# Changing a minibinder against an RRM domain-containing protein

The target is an RRM domain-containing protein from Oceanospirillaceae, possibly one domain of a longer chain.

Target sequence: MFIRIDQAPADITEQEVMNLFNDSPRVKNILIQGDFDNDQTIVWVRLNVESRAVINGIAEYLNGRYIRGIRLNVSAPLFFNDPWEHEDNKSR

Starting binder sequence: MSDEEYRKLIREIRKAVKRVAKKNDIYASWYILLNEDGKPYLRINFYKKTKDGKLELVGETPYFPMKPKALKKIKKEIKKFPEKQ

Backbone model:
Amino acid sequence: MFIRIDQAPADITEQEVMNLFNDSPRVKNILIQGDFDNDQTIVWVRLNVESRAVINGIAEYLNGRYIRGIRLNVSAPLFFNDPWEHEDNKSR
Amino acid sequence: MSDEEYRKLIREIRKAVKRVAKKNDIYASWYILLNEDGKPYLRINFYKKTKDGKLELVGETPYFPMKPKALKKIKKEIKKFPEKQ
């Protein structure tokens, strides 16, 4: 299941993302995505979590936290295209 | 690599890519993937704005390990886009 972090710092590191999750081994993958024309960065985190209630609780717990003065918008979307599959399929 | 070295590398890559994108009237996005090997990889996508205002993918880099040498490799890849003249 996925967590989305909107409005992340443009230079957010993978370690800063892992720190949000307390270096949890449940983090399977991280995708950090951004545009060079703005400071808006989206982070996708794949968690080894199968409970919707658990994933929603994690998102609520993380939402509104700060990284280097920027307040994060954290959610657990139900329906979306797989961000890794979407990136791989657009290479042509 | 330390967090500060990592952030400096990202900032230098962003600066280099933004310069090329502006010069060539294209847009760029970046993707950093952390896979099971625990190492971050960087990819850059390049887009051109069509007359309809949509963004069309016109190029992309391979994924590179986020290491100090990535800046040099990314600079080499982004030089290919002036070839569209």
């Amino acid at each position: 299941m996925f967590i989305r972090i909107d409005q992340a710092p443009a230079d957010i590191t993978e370690q800063e993302v892992m720190n949000l999750f307390n270096d949890s081994p449940r983090v399977k993958n991280i995708l950090i995505q951004g545009d060079f024309d703005n400071d808006q960065t989206i982070v996708w985190v794949r968690l080894n979590v199968e409970s919707r209630a658990v994933i929603n609780g994690i998102a609520e717990y993380l939402n509104g936290r700060y990284i280097r003065g920027i307040r994060l918008n954290v959610s657990a979307p139900l329906f979306f295209n797989d961000p890794w599959e979407h990136e791989d399929n657009k290479s042509r | 690599m330390s967090d500060e070295e990592y952030r400096k590398l990202i900032r230098e890559i962003r600066k280099a890519v933004k310069r090329v994108a502006k010069k060539n009237d294209i847009y760029a996005s970046w993707y950093i993937l952390l896979n099971e090997d625990g190492k971050p990889y960087l990819r850059i996508n390049f887009y051109k704005k069509t007359k309809d205002g949509k963004l069309e993918l016109v190029g992309e880099t391979p994924y590179f390990p986020m290491k100090p040498k990535a800046l040099k490799k990314i600079k080499k890849e982004i030089k290919k886009f002036p070839e569209k003249q």

Every structure and every verdict below is a model's computed view of the interface, not a laboratory result.

## p.Val17Ala + p.Arg43Val + p.Lys76Arg

The starting design is the first incumbent. Its Val17, on helix 1, packs against the target's Phe36. Arg43, on strand 2, packs on the target's Glu87 and forms a salt bridge with it. Lys76, on helix 2, has no steady target contact. With all three replaced, is the variant a stronger or a weaker candidate for binding?

Neither; the prediction rates it about equal, and the incumbent stays. Ala17 still packs on Phe36, Val43 only grazes the target's Lys90, and Arg76 remains out of contact. The Glu87 salt bridge disappears without a visible penalty, so it may contribute little, at least in this combination.

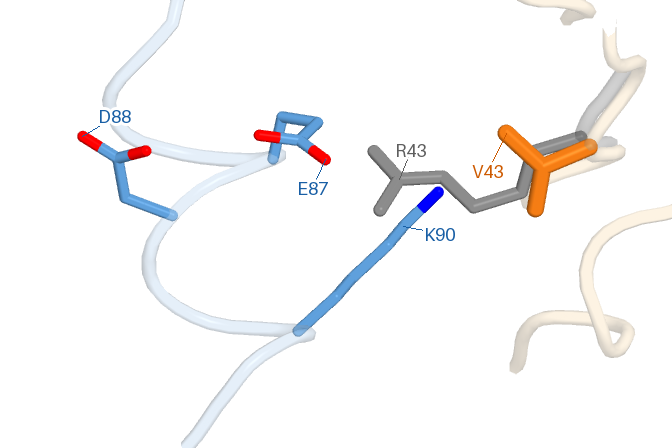
Close-up of p.Arg43Val, with the old side chain in gray, the new one in orange, and the target's Glu87, Asp88 and Lys90 in blue. Throughout, dashed lines are the polar contacts of just the one model drawn; only those that persist from model to model count as bonds in the text.

## p.Leu34Ile

Leu34 lies on the binder's strand 1. It packs on the target's Glu14 and Ile30, and its backbone hydrogen-bonds with the backbone of Ile30. What happens to binding when it becomes isoleucine?

It likely goes up, and by a large step in the prediction. The change is carried forward in a new incumbent. Ile34 keeps the same listed contacts, so they don't explain the gain. Elsewhere, the binder's Asp3 now packs on Thr13, Trp30 on Gln33 and Glu36 on Lys28. One possible reason is that isoleucine, branched close to the backbone, has a shape that suits this strand position better.

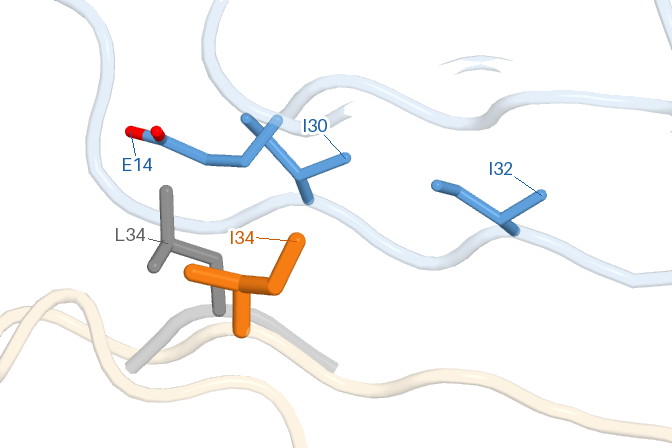
Close-up of p.Leu34Ile beside the target's Glu14, Ile30 and Ile32.

## p.Lys18Met

Lys18, on helix 1, makes only slight contact with the target's Phe36. What happens to binding if we go with methionine?

Nothing much; predicted binding is roughly unchanged, and the incumbent stays. Met18 now packs on both Phe36 and Asp37. The added contact may be offset by the loss of a positive charge near the acidic Asp37.

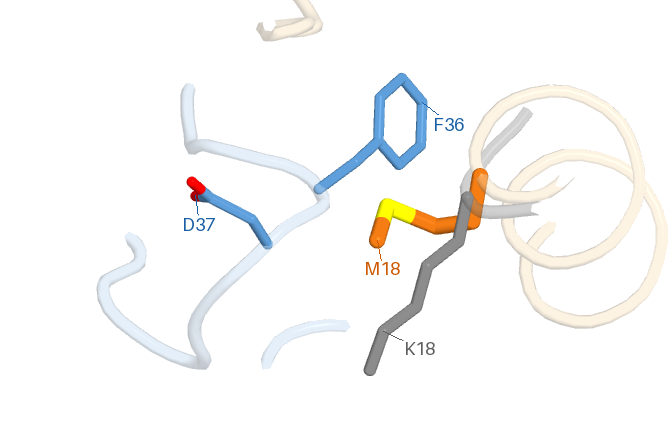
Close-up of p.Lys18Met beside the target's Phe36 and Asp37.

## p.Trp30Tyr

Trp30, on strand 1, packs on the target's Ala10, Ile32, Gln33, Gly34, Phe36 and Thr41. Its backbone pairs with that of Gly34, and its side chain also hydrogen-bonds to Gly34's backbone. Would you expect tyrosine to help this binder engage the target?

No, predicted engagement seems unaffected, and the incumbent keeps Trp30. Tyr30 retains the backbone pairing and the packing on Gly34 and Phe36, while its side chain hydrogen-bonds to Ala10's backbone and to Thr41. A smaller aromatic ring with a polar hydroxyl apparently trades some packing for hydrogen bonds at little cost.

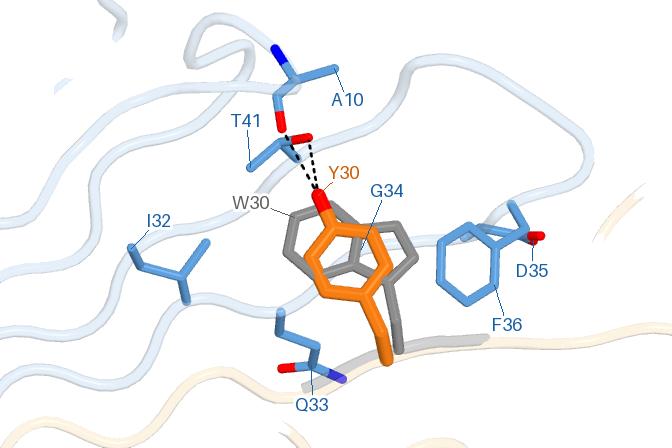
Close-up of p.Trp30Tyr beside the target's Ala10, Ile32, Gln33, Gly34, Asp35, Phe36 and Thr41.

## p.Arg7Tyr + p.Val17Ala + p.Tyr63His

Arg7, on helix 1, packs on the target's Asp11 and Thr13 and forms a salt bridge with Glu16, though it also sits near the like-charged Arg68. Val17 packs on Phe36. Tyr63, in a loop, packs on Glu87 and hydrogen-bonds to it. Is the triple variant a stronger or a weaker candidate?

Weaker, it seems, and by a wide margin in the prediction; the incumbent stays. Tyr7 packs on Asp11, Thr13 and Arg68, Ala17 still reaches Phe36, and His63 keeps only its hydrogen bond to Glu87. Losing the positive charge opposite Glu16 is a plausible contributor, but the changes are not separated.

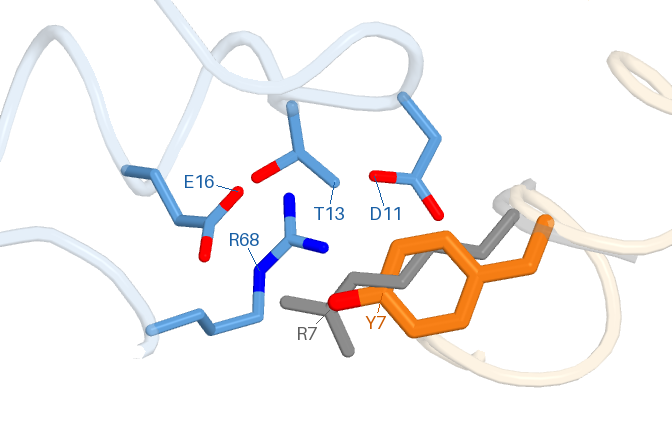
Close-up of p.Arg7Tyr beside the target's Asp11, Thr13, Glu16 and Arg68.

## p.Tyr6Met + p.Asn35Gly + p.Glu36Trp

In the incumbent, Tyr6 on helix 1 packs on the target's Thr13. Asn35, on strand 1, hydrogen-bonds to Asn29, and Glu36, in the following loop, packs on Lys28. What happens to binding when all three change?

It likely goes down, by a clear amount, so none is adopted. Met6 still packs on Thr13, but Gly35 has no steady contact and Trp36 shifts to Arg92. Glycine has no side chain to replace asparagine's hydrogen bond, which may be part of the loss; no single change can be blamed.

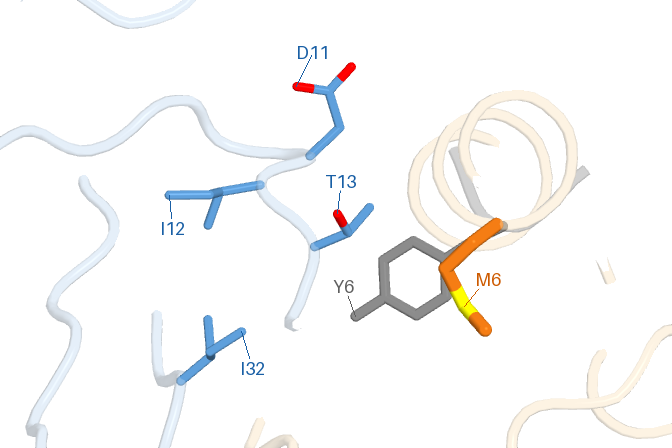
Close-up of p.Tyr6Met beside the target's Asp11, Ile12, Thr13 and Ile32.

## p.Trp30Tyr + p.Tyr31Glu + p.Pro40His

Trp30 has the broad contacts described earlier. Its strand neighbor Tyr31 packs on the target's Leu31 and Gln33, while Pro40, on strand 2, has no steady contact. What happens to binding if we go with all three changes?

It improves in the prediction, by a plain margin, and all three enter the new incumbent. Tyr30 keeps its backbone pairing with Gly34, Glu31 hydrogen-bonds to Gln33, and His40 packs on Glu14. Since p.Trp30Tyr alone made no real difference, the gain may depend on the other changes or on the combination. Glutamate's polar side chain is a reasonable match for Gln33.

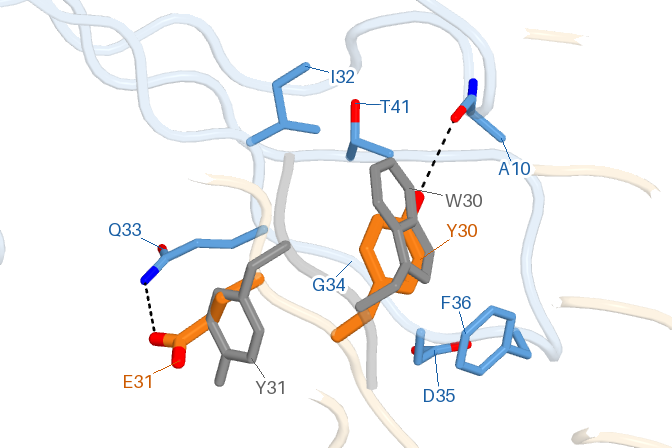
Close-up of p.Trp30Tyr and p.Tyr31Glu beside the target's Ala10, Ile32, Gln33, Gly34, Asp35, Phe36 and Thr41.

## p.Ile34Tyr + p.Tyr41Phe

Ile34 packs on the target's Glu14 and Ile30 and pairs with Ile30 through its backbone. Tyr41, on strand 2, has no steady target contact. Would you expect this pair of changes to help the binder engage the target?

No, it should hinder engagement severely, according to the prediction, and the incumbent stands. Tyr34 retains those contacts and even adds a hydrogen bond to Glu14, and Phe41 remains out of contact. The local contacts therefore don't explain the drop. Tyrosine's greater bulk may fit poorly at position 34.

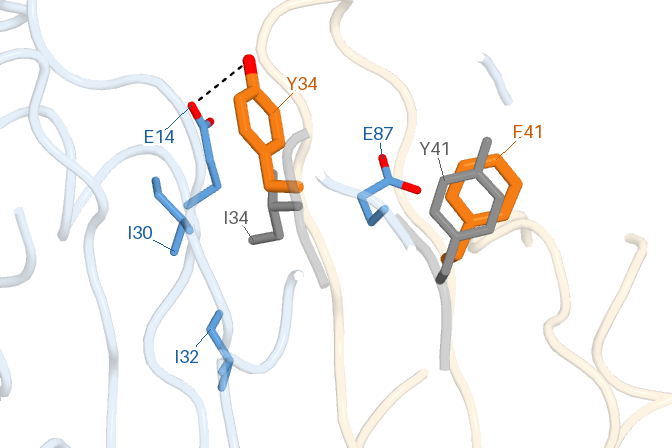
Close-up of p.Ile34Tyr and p.Tyr41Phe beside the target's Glu14, Ile30, Ile32 and Glu87.

## p.Ala28Glu + p.Leu33Ala + p.Ile44Thr

Ala28, on strand 1, packs on the target's Phe36 and pairs with its backbone. Leu33, on the same strand, packs on Leu31, Pro83 and Trp84. Ile44, on strand 2, also packs on Phe36. Is the triple variant stronger or weaker?

Weaker, it seems, by a large predicted margin, and the incumbent is kept. The modelled binder settles in a different pose: Glu28 lightly touches Gln33 and Gly34, Ala33 grazes Lys28 and Asn29, and Thr44 has no steady contact. Together the changes remove nonpolar surface from the interface, which may weaken the original arrangement, but their separate effects are unknown.

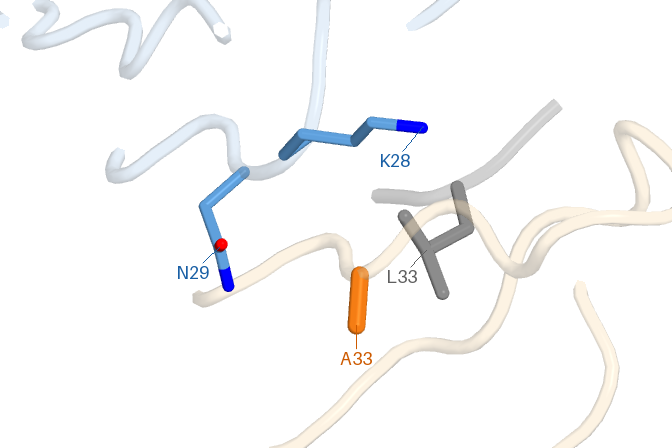
Close-up of p.Leu33Ala, with the old binder laid onto the new pose, beside the target's Lys28 and Asn29.

## p.Arg14Glu + p.Lys18Arg

Arg14, on helix 1, packs on the target's Phe36, and its side chain hydrogen-bonds to that residue's backbone. Lys18, farther along the helix, lightly touches Phe36 and Asp37. What happens to binding in the double variant?

It likely stays put, so the incumbent does too. Glu14 still packs on Phe36 but loses the hydrogen bond, while the side chain of Arg18 gains one to the same residue's backbone. The two shifts may roughly cancel.

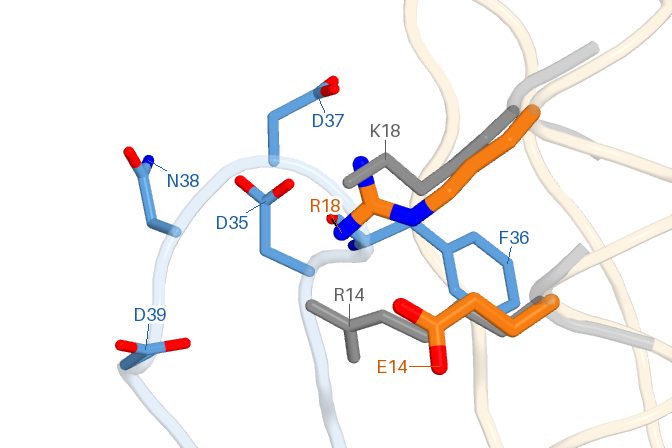
Close-up of p.Arg14Glu and p.Lys18Arg beside the target's Asp35, Phe36, Asp37, Asn38 and Asp39.

## p.Tyr27Arg + p.Ile32Val

Tyr27, at the start of strand 1, only grazes the target's Asp37. Ile32, in mid-strand, pairs backbone to backbone with the target's Ile32. What happens to binding if we go with both changes?

It improves plainly in the prediction, and both join the new incumbent. Arg27 packs on Asp37 and forms a salt bridge with it, while Val32 preserves the backbone pairing. Opposite charges offer a likely reason at position 27, though the two changes are not tested apart.

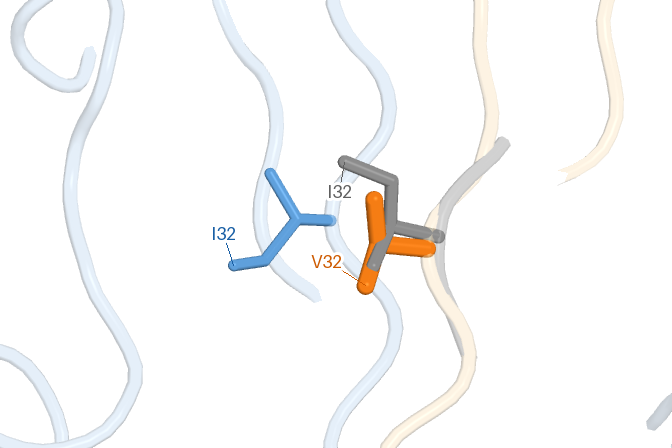
Close-up of p.Ile32Val beside the target's Ile32.

## p.Ala28Trp + p.Ser29Tyr + p.Glu36Tyr

Ala28 packs on the target's Phe36 and pairs with its backbone. Ser29, next on the strand, lightly touches Gly34, Asp35 and Phe36. Glu36 packs on Lys28 and pairs with its backbone. Would you expect these larger aromatic side chains to help?

No, they should hinder engagement strongly, the prediction says, and the incumbent remains. Yet Trp28 and Tyr36 keep the listed contacts of the residues they replace, and Tyr29 gains packing on Gly34 and Asp35. The contacts leave the drop largely unexplained; crowding from the added bulk is one possibility.

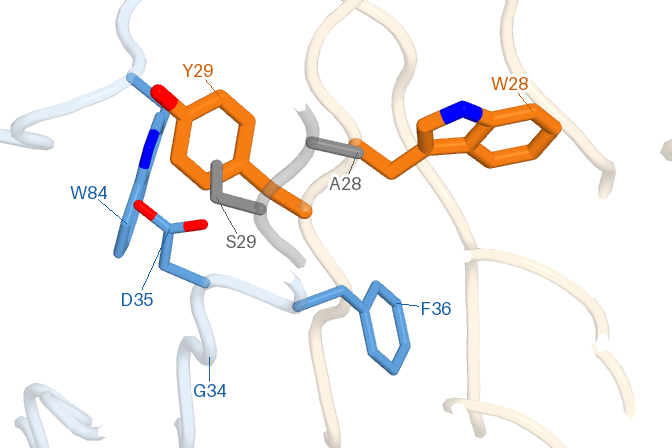
Close-up of p.Ala28Trp and p.Ser29Tyr beside the target's Gly34, Asp35, Phe36 and Trp84.

## p.Asn35Thr + p.Tyr63Trp

In the incumbent, Asn35 hydrogen-bonds to the target's Trp84, and Tyr63 has no steady contact. Is the double variant a stronger or a weaker candidate?

Neither; it seems equivalent in the prediction, and the incumbent stays. Thr35 only grazes Lys28 and Asn29, and Trp63 lightly touches Leu31. The hydrogen bond to Trp84 therefore appears dispensable, at least alongside the change at position 63.

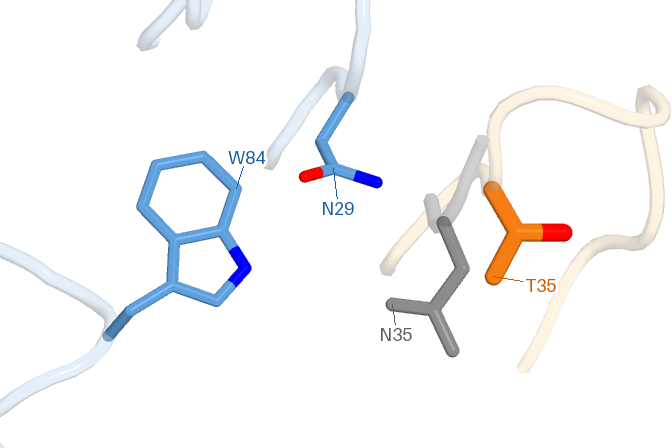
Close-up of p.Asn35Thr beside the target's Asn29 and Trp84.

## p.Leu33Arg + p.Ile34Leu

Leu33 packs on the target's Leu31, Pro83 and Trp84. Its neighbor Ile34 packs on Glu14 and Ile30 and pairs with Ile30's backbone. What happens to binding when both change?

It likely goes down, by a large amount, and neither change is kept. Arg33 makes only light contact with Ile30, Leu31, Trp84 and Glu87. Leu34 keeps the backbone pairing but loses its steady packing. A charged side chain is probably a poor substitute for leucine beside Leu31 and Pro83, though the return to Leu34 may also contribute.

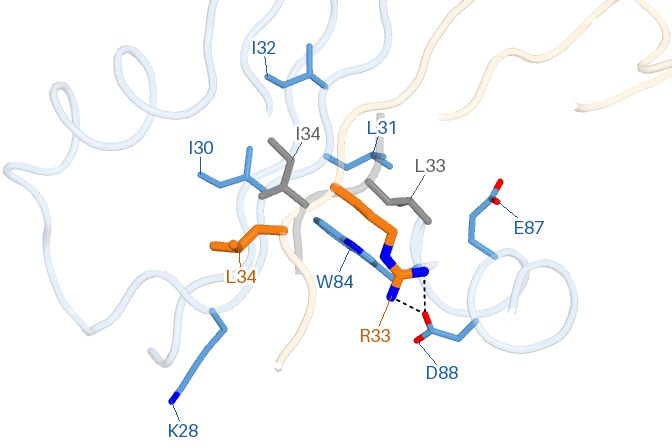
Close-up of p.Ile34Leu and p.Leu33Arg beside the target's Lys28, Ile30, Leu31, Ile32, Trp84, Glu87 and Asp88.

## p.Thr50Leu

Thr50, on strand 2, has no steady contact with the target. What happens to binding if we go with leucine?

Nothing really; predicted binding is roughly unchanged, and the incumbent stays. Leu50 has no steady contact either, which fits a position away from the interface.

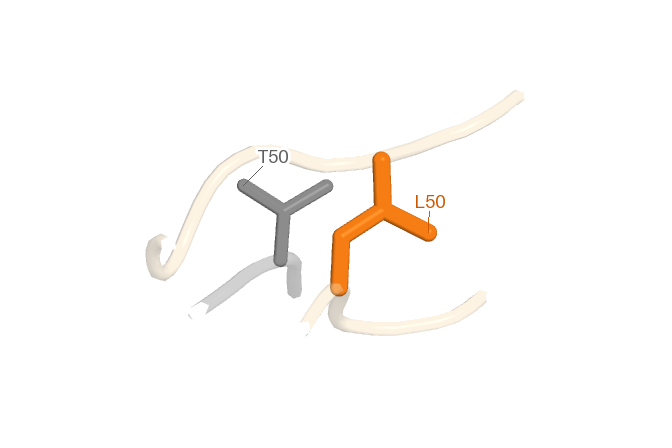
Close-up of p.Thr50Leu, where no target residue is close enough to be drawn.

## p.Ile13Thr + p.Tyr41Val + p.Glu56Ile

Ile13, on helix 1, packs on the target's Phe36. Tyr41, on strand 2, and Glu56, on strand 3, have no steady target contact. Would you expect the three changes to help the binder engage the target?

No, they should hinder engagement badly in the prediction, and the incumbent is retained. Thr13 barely reaches Phe36, while Val41 and Ile56 remain out of contact. Threonine is smaller and more polar than isoleucine, so weaker packing may contribute, but the other changes could matter too.

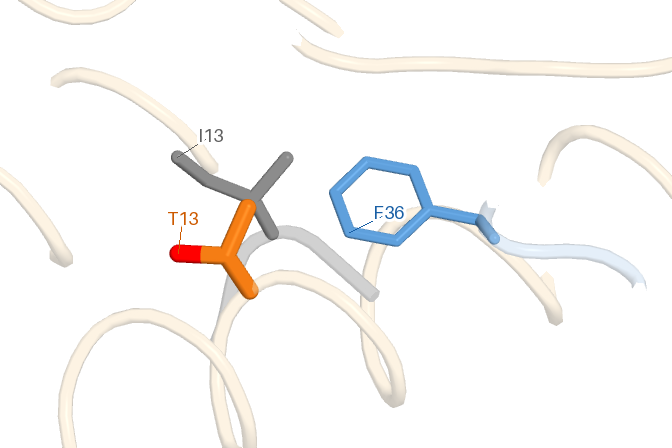
Close-up of p.Ile13Thr beside the target's Phe36.

## The final design

Which design is left? The last incumbent is the overall best, predicted to be far better than the start. It carries p.Leu34Ile, p.Trp30Tyr, p.Tyr31Glu, p.Pro40His, p.Tyr27Arg and p.Ile32Val.

Final binder sequence: MSDEEYRKLIREIRKAVKRVAKKNDIRASYEVLINEDGKHYLRINFYKKTKDGKLELVGETPYFPMKPKALKKIKKEIKKFPEKQ

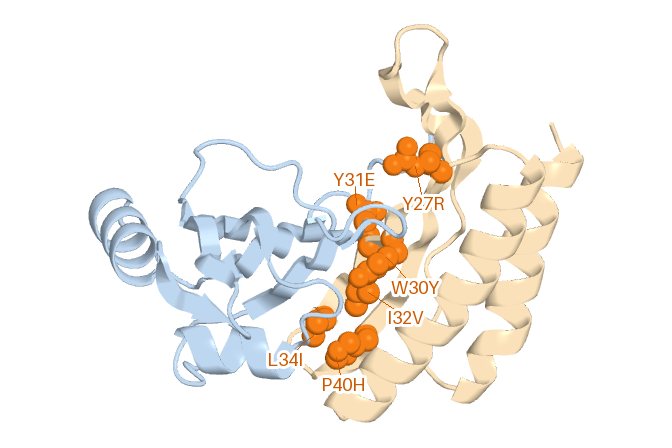
The whole final complex, with the target in pale blue, the binder in pale orange, and the side chains that differ from the start as orange spheres.

## What this target wants from a binder

Which positions carry the interface? The predictions favor a strand 1 that pairs with the target's edge from Ile30 to Phe36, with helix 1 covering Phe36 and the loop around Asp11 and Thr13.

What should each position hold? Position 34 gives the clearest lesson: isoleucine beats leucine on its own, and the variants with tyrosine or a return to leucine both fare far worse, though each has a second change. Leucine at 33 suits Leu31, Pro83 and Trp84; both variants that replace it fall sharply, again in combination. Small Ala28 and nonpolar Ile13 and Ile44 look worth keeping near Phe36, with the same doubt. Arginine at 27 can meet Asp37, glutamate at 31 can meet Gln33, and Arg7 can meet Glu16. At position 30, tryptophan and tyrosine appear interchangeable when tested alone.

What should be avoided? The predictions disfavor combinations that put bulk or charge at 28, charge at 33, or tyrosine at 34. Position 18 tolerates several side chains, and changes at 50 seem to matter little. Keeping contacts is not enough by itself: some variants preserve nearly all of them and still fall far behind.